# Minibinder variants against acyl carrier protein

The target is acyl carrier protein from Curtobacterium.

Target sequence: MTETTQEGRVRSDLVTCIRDVAEWHGLIEDDTELADVGLDSLALVDLRDALERDGLAVLTFSDFFTHHTVGALTRRILSLREGDR

Starting binder: PGEIYRRFLAADPDTREAILDVALEEALRRAPPGSPRARRIERFLRRRRGRPRGADREIVEEMRRELAAIPSLDPLDRMIFFFLAVIEAAERQ

Predicted starting complex, target first:
């Protein structure tokens, strides 16, 4: 699957927020589970707040139930940003 | 664990908030002292202090016993996440 330029930017921004919130410096790939990089329930609250603060997306906790890998969450964020247009 | 979820969904908003607090306190007891997880839980609980306590005491105490019986932090954390999601969804409606 070829990543679009906007998808690449969204993923890069998401990964940056994840590293900051979880203090994770290891490998992060599309199939990486959010739980596997230290994003427990309250860390997900902090991640949601950081994404909103940085203007990337406004997510609900339901979004994390549905989109629990980095790739799936990237695509969810991209979808929300396209819908806002 | 199905009973915990059912009781939480049936509870009024004040009782839900109290159950969430109990679950967070239990998670804090189980987190390694001084760990990033423990510090995050403590911060979250501090933000919640002073909230109204119109909760159904009997239900909260029953849930306290149920949550204390959960054998490890991972299933407890999944319940906390569910509780947060339910509270958020109810507030949006």
């Amino acid at each position: 699957m070829t990543e679009t330029t906007q998808e690449g930017r969204v993923r890069s921004d998401l990964v940056t927020c994840i590293r900051d919130v979880a203090e994770w410096h290891g490998l992060i790939e599309d199939d990486t589970e959010l739980a596997d990089v230290g994003l427990d329930s309250l860390a997900l609250v902090d991640l949601r707040d950081a994404l909103e603060r940085d203007g990337l997306a406004v997510l609900t906790f339901s979004d994390f139930f549905t989109h629990h890998t980095v790739g799936a969450l990237t695509r969810r964020i991209l979808s929300l940003r396209e819908g806002d247009r | 664990p199905g009973e915990i979820y059912r009781r939480f969904l049936a509870a009024d908003p004040d009782t839900r908030e109290a159950i969430l607090d109990v679950a967070l306190e239990e998670a804090l007891r189980r987190a390694p002292p001084g760990s990033p997880r423990a510090r995050r839980i403590e911060r979250f609980l501090r933000r919640r202090r002073g909230r109204p306590r119109g909760a159904d005491r009997e239900i909260v105490e029953e849930m306290r016993r149920e949550l204390a019986a959960i054998p490890s932090l991972d299933p407890l954390d999944r319940m906390i996440f569910f509780f947060l999601a339910v509270i958020e969804a109810a507030e949006r409606q």

All structures and outcomes here are computed predictions, and none has been confirmed by experiment.

1. For F81L, L84N and E88N in binder helix 5, predicted binding is far lower than for the starting design. Originally, F81 sits among target S41, L44, F61, F64 and F65, L84 touches target F61, and E88 forms a salt bridge with target R48. The variant cannot be placed reliably, so its contacts are unknown, but losing hydrophobic bulk and a charge together is a plausible cause.

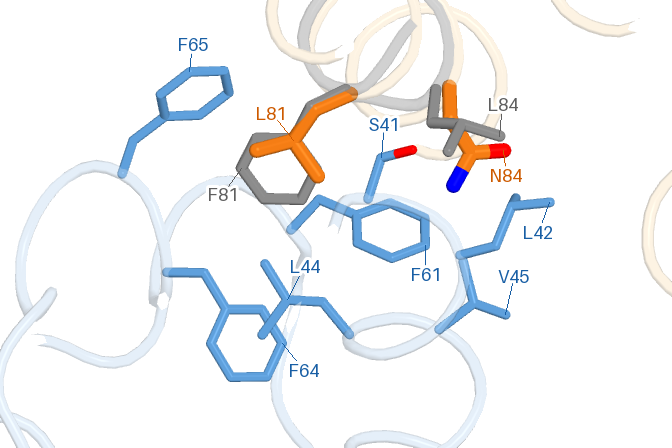
Binder swaps F81L and L84N, overlaid on the earlier pose, with old side chains gray, new ones orange, and target residues including L44, F61, F64 and F65 blue. Here and below, any dashes link polar atoms that lie close in one sampled model; a bond that most other predictions lack is treated as absent in the text.

2. Binding is modelled for R37D and R40A in helix 3, which hurt it badly. In the starting design, binder R37 pairs with target D40, while binder R40 pairs with target D46 and hydrogen-bonds to the backbone of target V21. No dependable pose emerges. Reversing one positive charge and deleting another probably suits this acidic patch poorly.

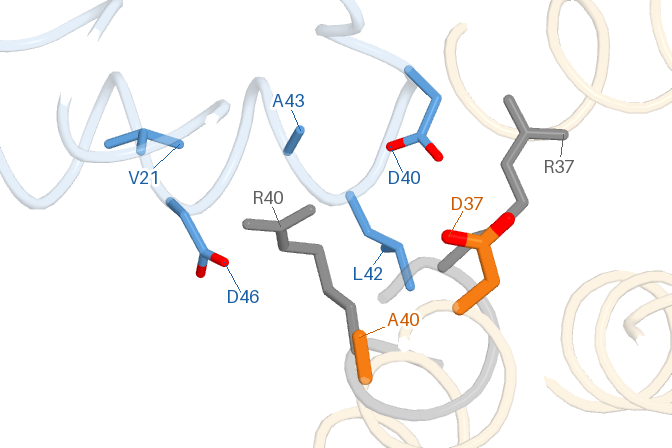
Binder swaps R40A and R37D, overlaid on the earlier pose, near target V21, D40 and D46.

3. With L84I and E88Y in helix 5, the prediction is a large regression from the starting design. I84 keeps target F61 and adds target V45. Y88 also touches F61, but lacks the glutamate's salt bridge to target R48 and its hydrogen bond to the F61 backbone, and binder R92 leaves target T60. Nonpolar contact seems a poor substitute for those polar links.

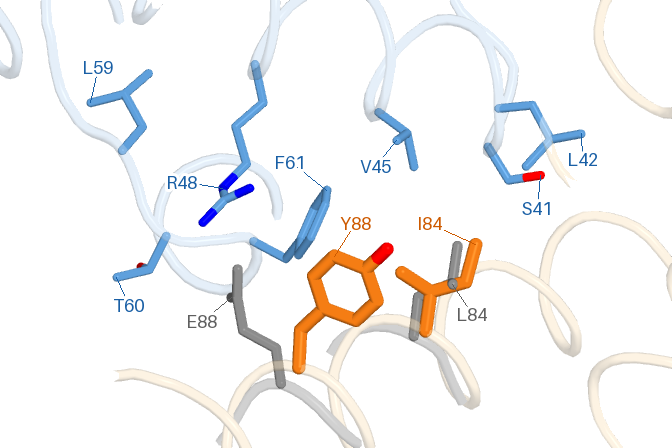
Binder swaps E88Y and L84I beside target V45, R48, T60 and F61.

4. For the binder carrying F82Y, E88H and R92Q in helix 5, predicted association is disfavored relative to the starting design. Position 82 goes from no lasting contact to grazing target F65, while Q92 gives up target T60. H88 hydrogen-bonds to target R48, but a mostly neutral histidine probably cannot match the glutamate's charge pairing, and the bond to the target F61 backbone is gone.

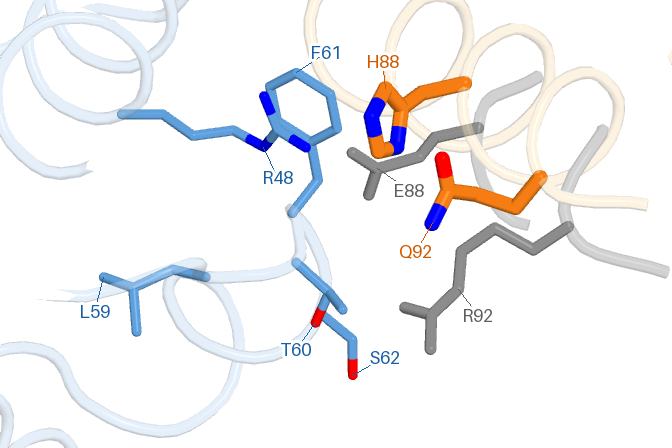
Binder swaps E88H and R92Q beside target R48, T60 and F61.

5. For R40Y and F44M in helix 3 with F81M in helix 5, computed binding is much lower. The swaps remove the charge facing target D46, the ring resting on target L42, and the ring lodged among the target's phenylalanines. Flexible methionines may fill those sites less well, but with no trustworthy pose the causes cannot be separated.

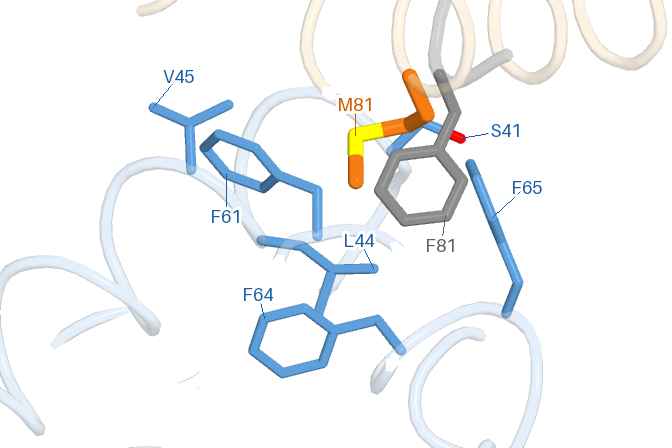
Binder swap F81M among target L44, F61, F64 and F65.

6. Binding is modelled for R40E and I41V in helix 3, which weaken it sharply. E40 hydrogen-bonds to the backbone of target A43, but puts a negative charge near target D40 and D46, where repulsion is likely. The shorter V41 only grazes target L42, which the isoleucine packed against, and binder R37 loses its packing with target D40.

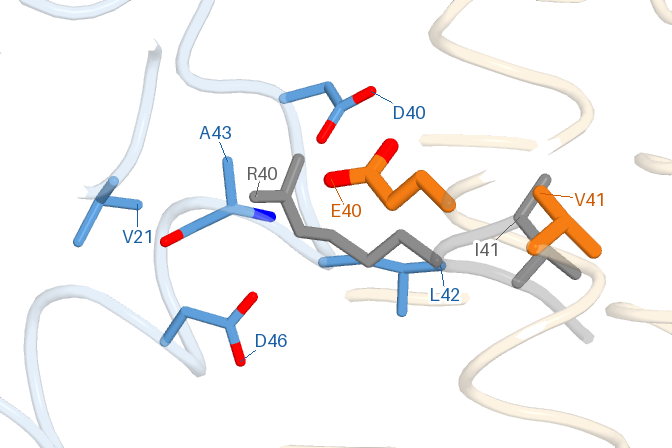
Binder swaps R40E and I41V near target D40, L42, A43 and D46.

7. With D77Y and L84F in helix 5, the prediction is a regression from the starting design. Y77 lies against target L42, giving up the aspartate's hydrogen bonds to the side chain and backbone of target S41. F84 keeps target F61 and adds target V45. Other contacts shift: binder R47 pairs with target D49, for example, while binder L24 leaves target L42. The added bulk apparently does not repay what is lost.

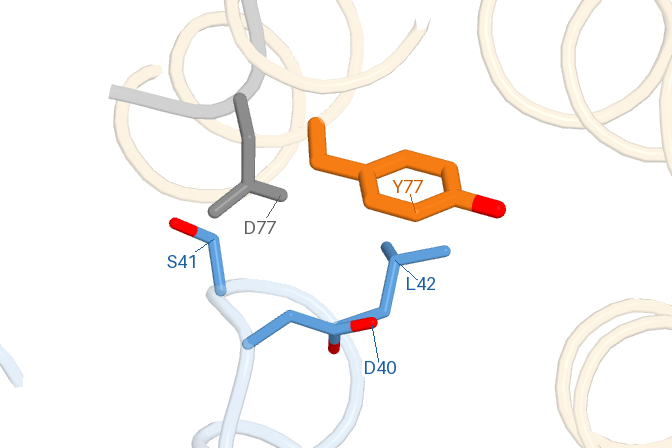
Binder swap D77Y beside target D40, S41 and L42.

8. For the binder carrying Y5E, P36R and E88D, predicted association is favored over the starting design, and all three swaps carry forward. In helix 3, R36 forms a salt bridge with target loop residue E23, where proline made no lasting contact. In helix 5, the shorter D88 preserves the links to target R48 and the F61 backbone, and binder L84 gains target S41. Position 5, in helix 1, stays off the interface. The new charge pair is a likely contributor, though it is not tested alone.

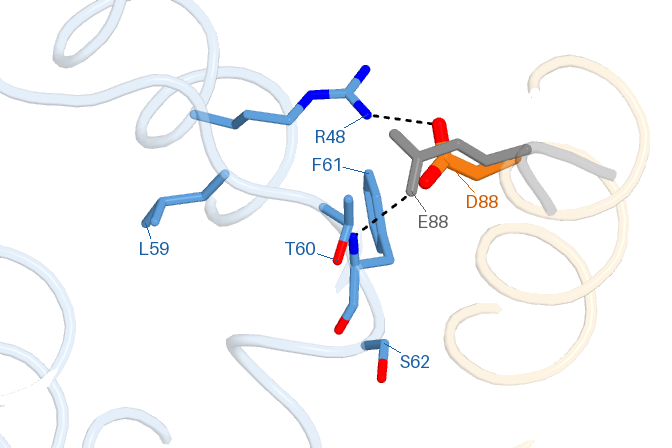
Binder swap E88D beside target R48, T60 and F61.

9. For A85V and R92M in helix 5, predicted binding is higher than for the best design so far, and both swaps are kept. V85 packs against target F61, which alanine only brushed. M92 retains contact with target T60 without holding a positive charge near target R48. Fuller packing and less repulsion could each help, even though binder F81 loses contact with target S41.

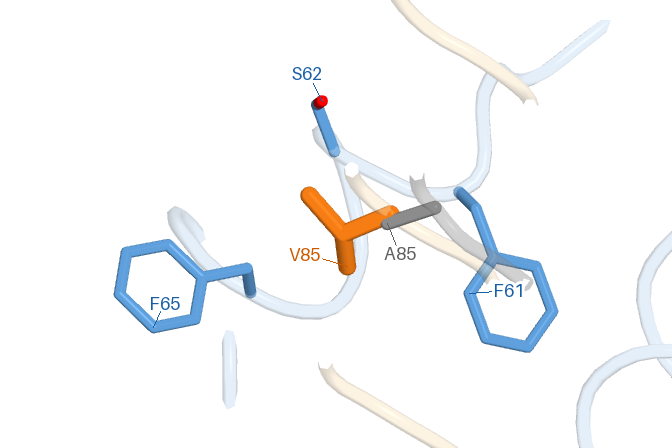
Binder swap A85V near target F61, S62 and F65.

10. Binding is modelled for D77N, I80Y and D88N in helix 5, which hurt it greatly relative to variant 9. The amides neutralize the acids that engage target S41 and R48, and tyrosine puts a large ring where I80 touches target S41. The complex has no reliable pose, so lost charge and crowding remain only possible explanations.

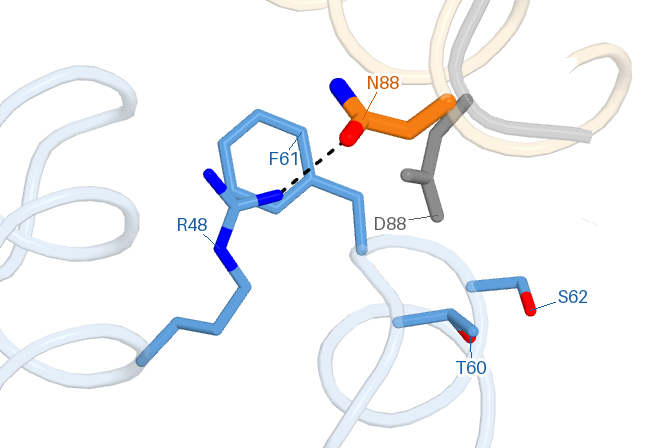
Binder swap D88N near target R48, T60 and F61.

11. With R37I in helix 3 and V85E in helix 5, the prediction is a step back from the best design so far. I37 still touches target D40 but cannot form the salt bridge, which binder R40 takes up. E85 keeps target F61 and adds target S62, although a carboxylate probably suits the aromatic surface less than valine does. Binder F44 also loses target V45.

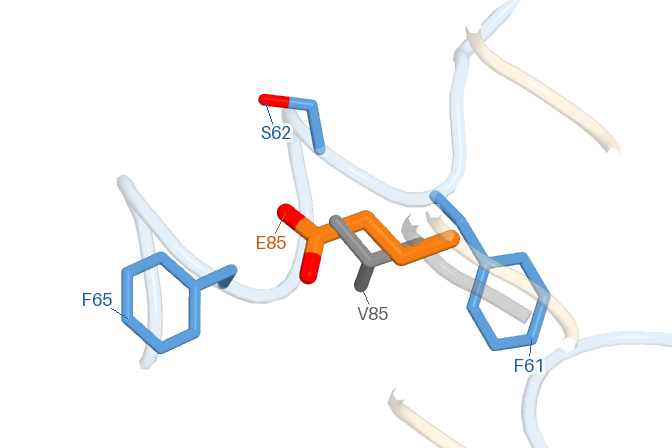
Binder swap V85E near target F61, S62 and F65.

12. For the binder carrying I80V, L84T and A89L in helix 5, computed association is strongly disfavored relative to the best design so far. Position 80 moves from target S41 to L42, position 84 trades target S41 and F61 for V45, and position 89 loses its light touch on target S62. Binder R39 and R47 gain salt bridges, but binder D77 loses its bond to the target S41 backbone. The smaller side chains at 80 and 84 may let the helix settle less favorably.

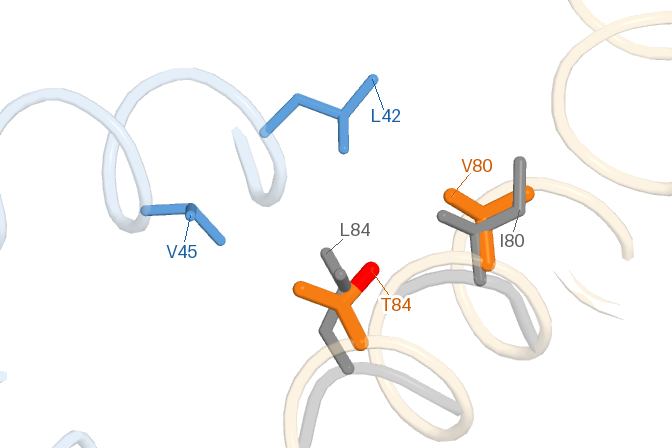
Binder swaps L84T and I80V near target L42 and V45, with the old binder overlaid on the new pose.

13. For R40N and R43E in helix 3, expected binding is far lower. Each arginine pairs with target D46 in the best design so far. N40 retains only packing against target L42, E43 makes no lasting contact, and binder F81 exchanges target F64 for S41. This again suggests that target D46 needs positive partners.

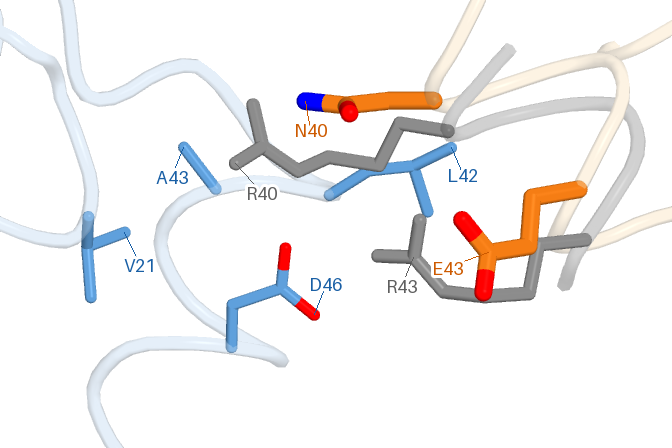
Binder swaps R40N and R43E near target V21, L42, A43 and D46.

14. Binding is modelled for D77L, A89N and M92T in helix 5, which reduce it severely. L77 bonds to target S41 through its own backbone, but its side chain cannot reproduce the aspartate's hydrogen bonds. N89 gains a hydrogen bond to target S62, while T92 loses target T60. Although binder D77 lies near the like-charged target D40, its bonds to S41 may be worth that cost.

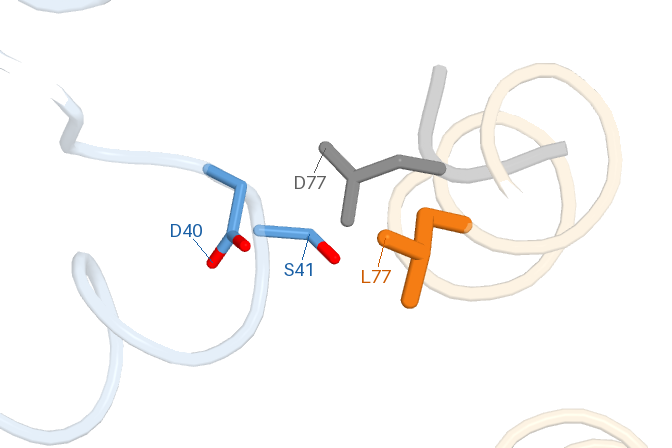
Binder swap D77L beside target D40 and S41.

15. With R40F in helix 3 and L84S and M92S in helix 5, the prediction is a steep regression from the best design so far. Phenylalanine cannot pair with target D46, and the serines offer little surface where L84 met target S41 and F61 and M92 met target T60. The pose is too uncertain to show what replaces those contacts.

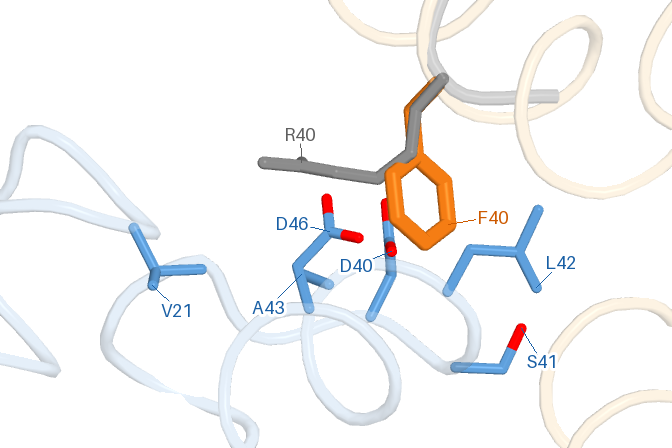
Binder swap R40F, overlaid on the earlier pose, near target V21, L42, A43 and D46.

16. For the binder carrying R47E in helix 3 and V85I in helix 5, predicted association is favored over the best design so far, and both swaps are kept. I85 holds the valine's contact with target F61 and extends to target F65. Position 47 has no lasting contact before or after. The contacts therefore point to better coverage of the aromatic patch, although an indirect effect of E47 is possible.

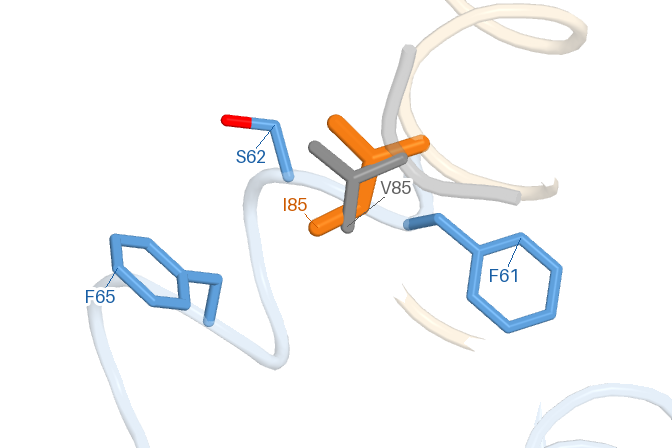
Binder swap V85I near target F61, S62 and F65.

Variant 16 is the best overall and is predicted to bind far better than the start, with a confidently modelled interface. It carries Y5E, P36R, R47E, A85I, E88D and R92M.

Final binder: PGEIERRFLAADPDTREAILDVALEEALRRAPPGSRRARRIERFLRERRGRPRGADREIVEEMRRELAAIPSLDPLDRMIFFFLIVIDAAEMQ

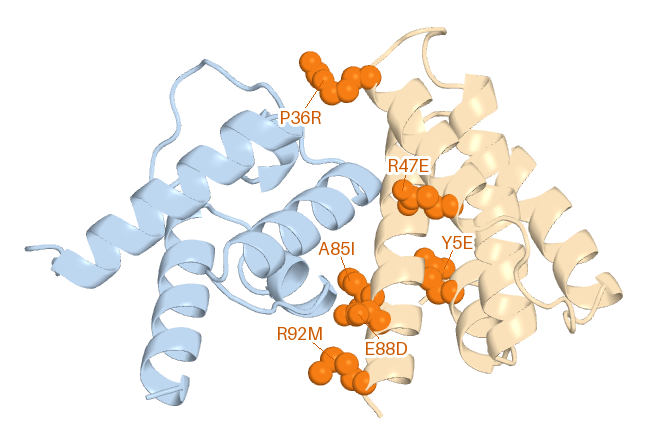
The final complex, with the target pale blue, the binder pale orange and side chains that differ from the start as orange spheres.

Every variant combines swaps, so the preferences at single positions are inferences. On binder helix 3, the predictions favor arginines facing the target's acids: R36 to target E23, R37 to target D40, and R40 and R43 to target D46. Beside them, the hydrophobic binder residues L24, I41 and F44 cover target L42.

On binder helix 5, they favor an aromatic F81 with aliphatic L84 and I85 against the hydrophobic patch around target F61. Acids flank that group, with D77 hydrogen-bonding to target S41 and aspartate or glutamate at 88 pairing with target R48, while an uncharged M92 rests on target T60. The predictions argue against neutralizing or reversing the interface arginines of helix 3, removing the acids at 77 and 88, giving up the ring at 81, and placing polar side chains at 84 or 85.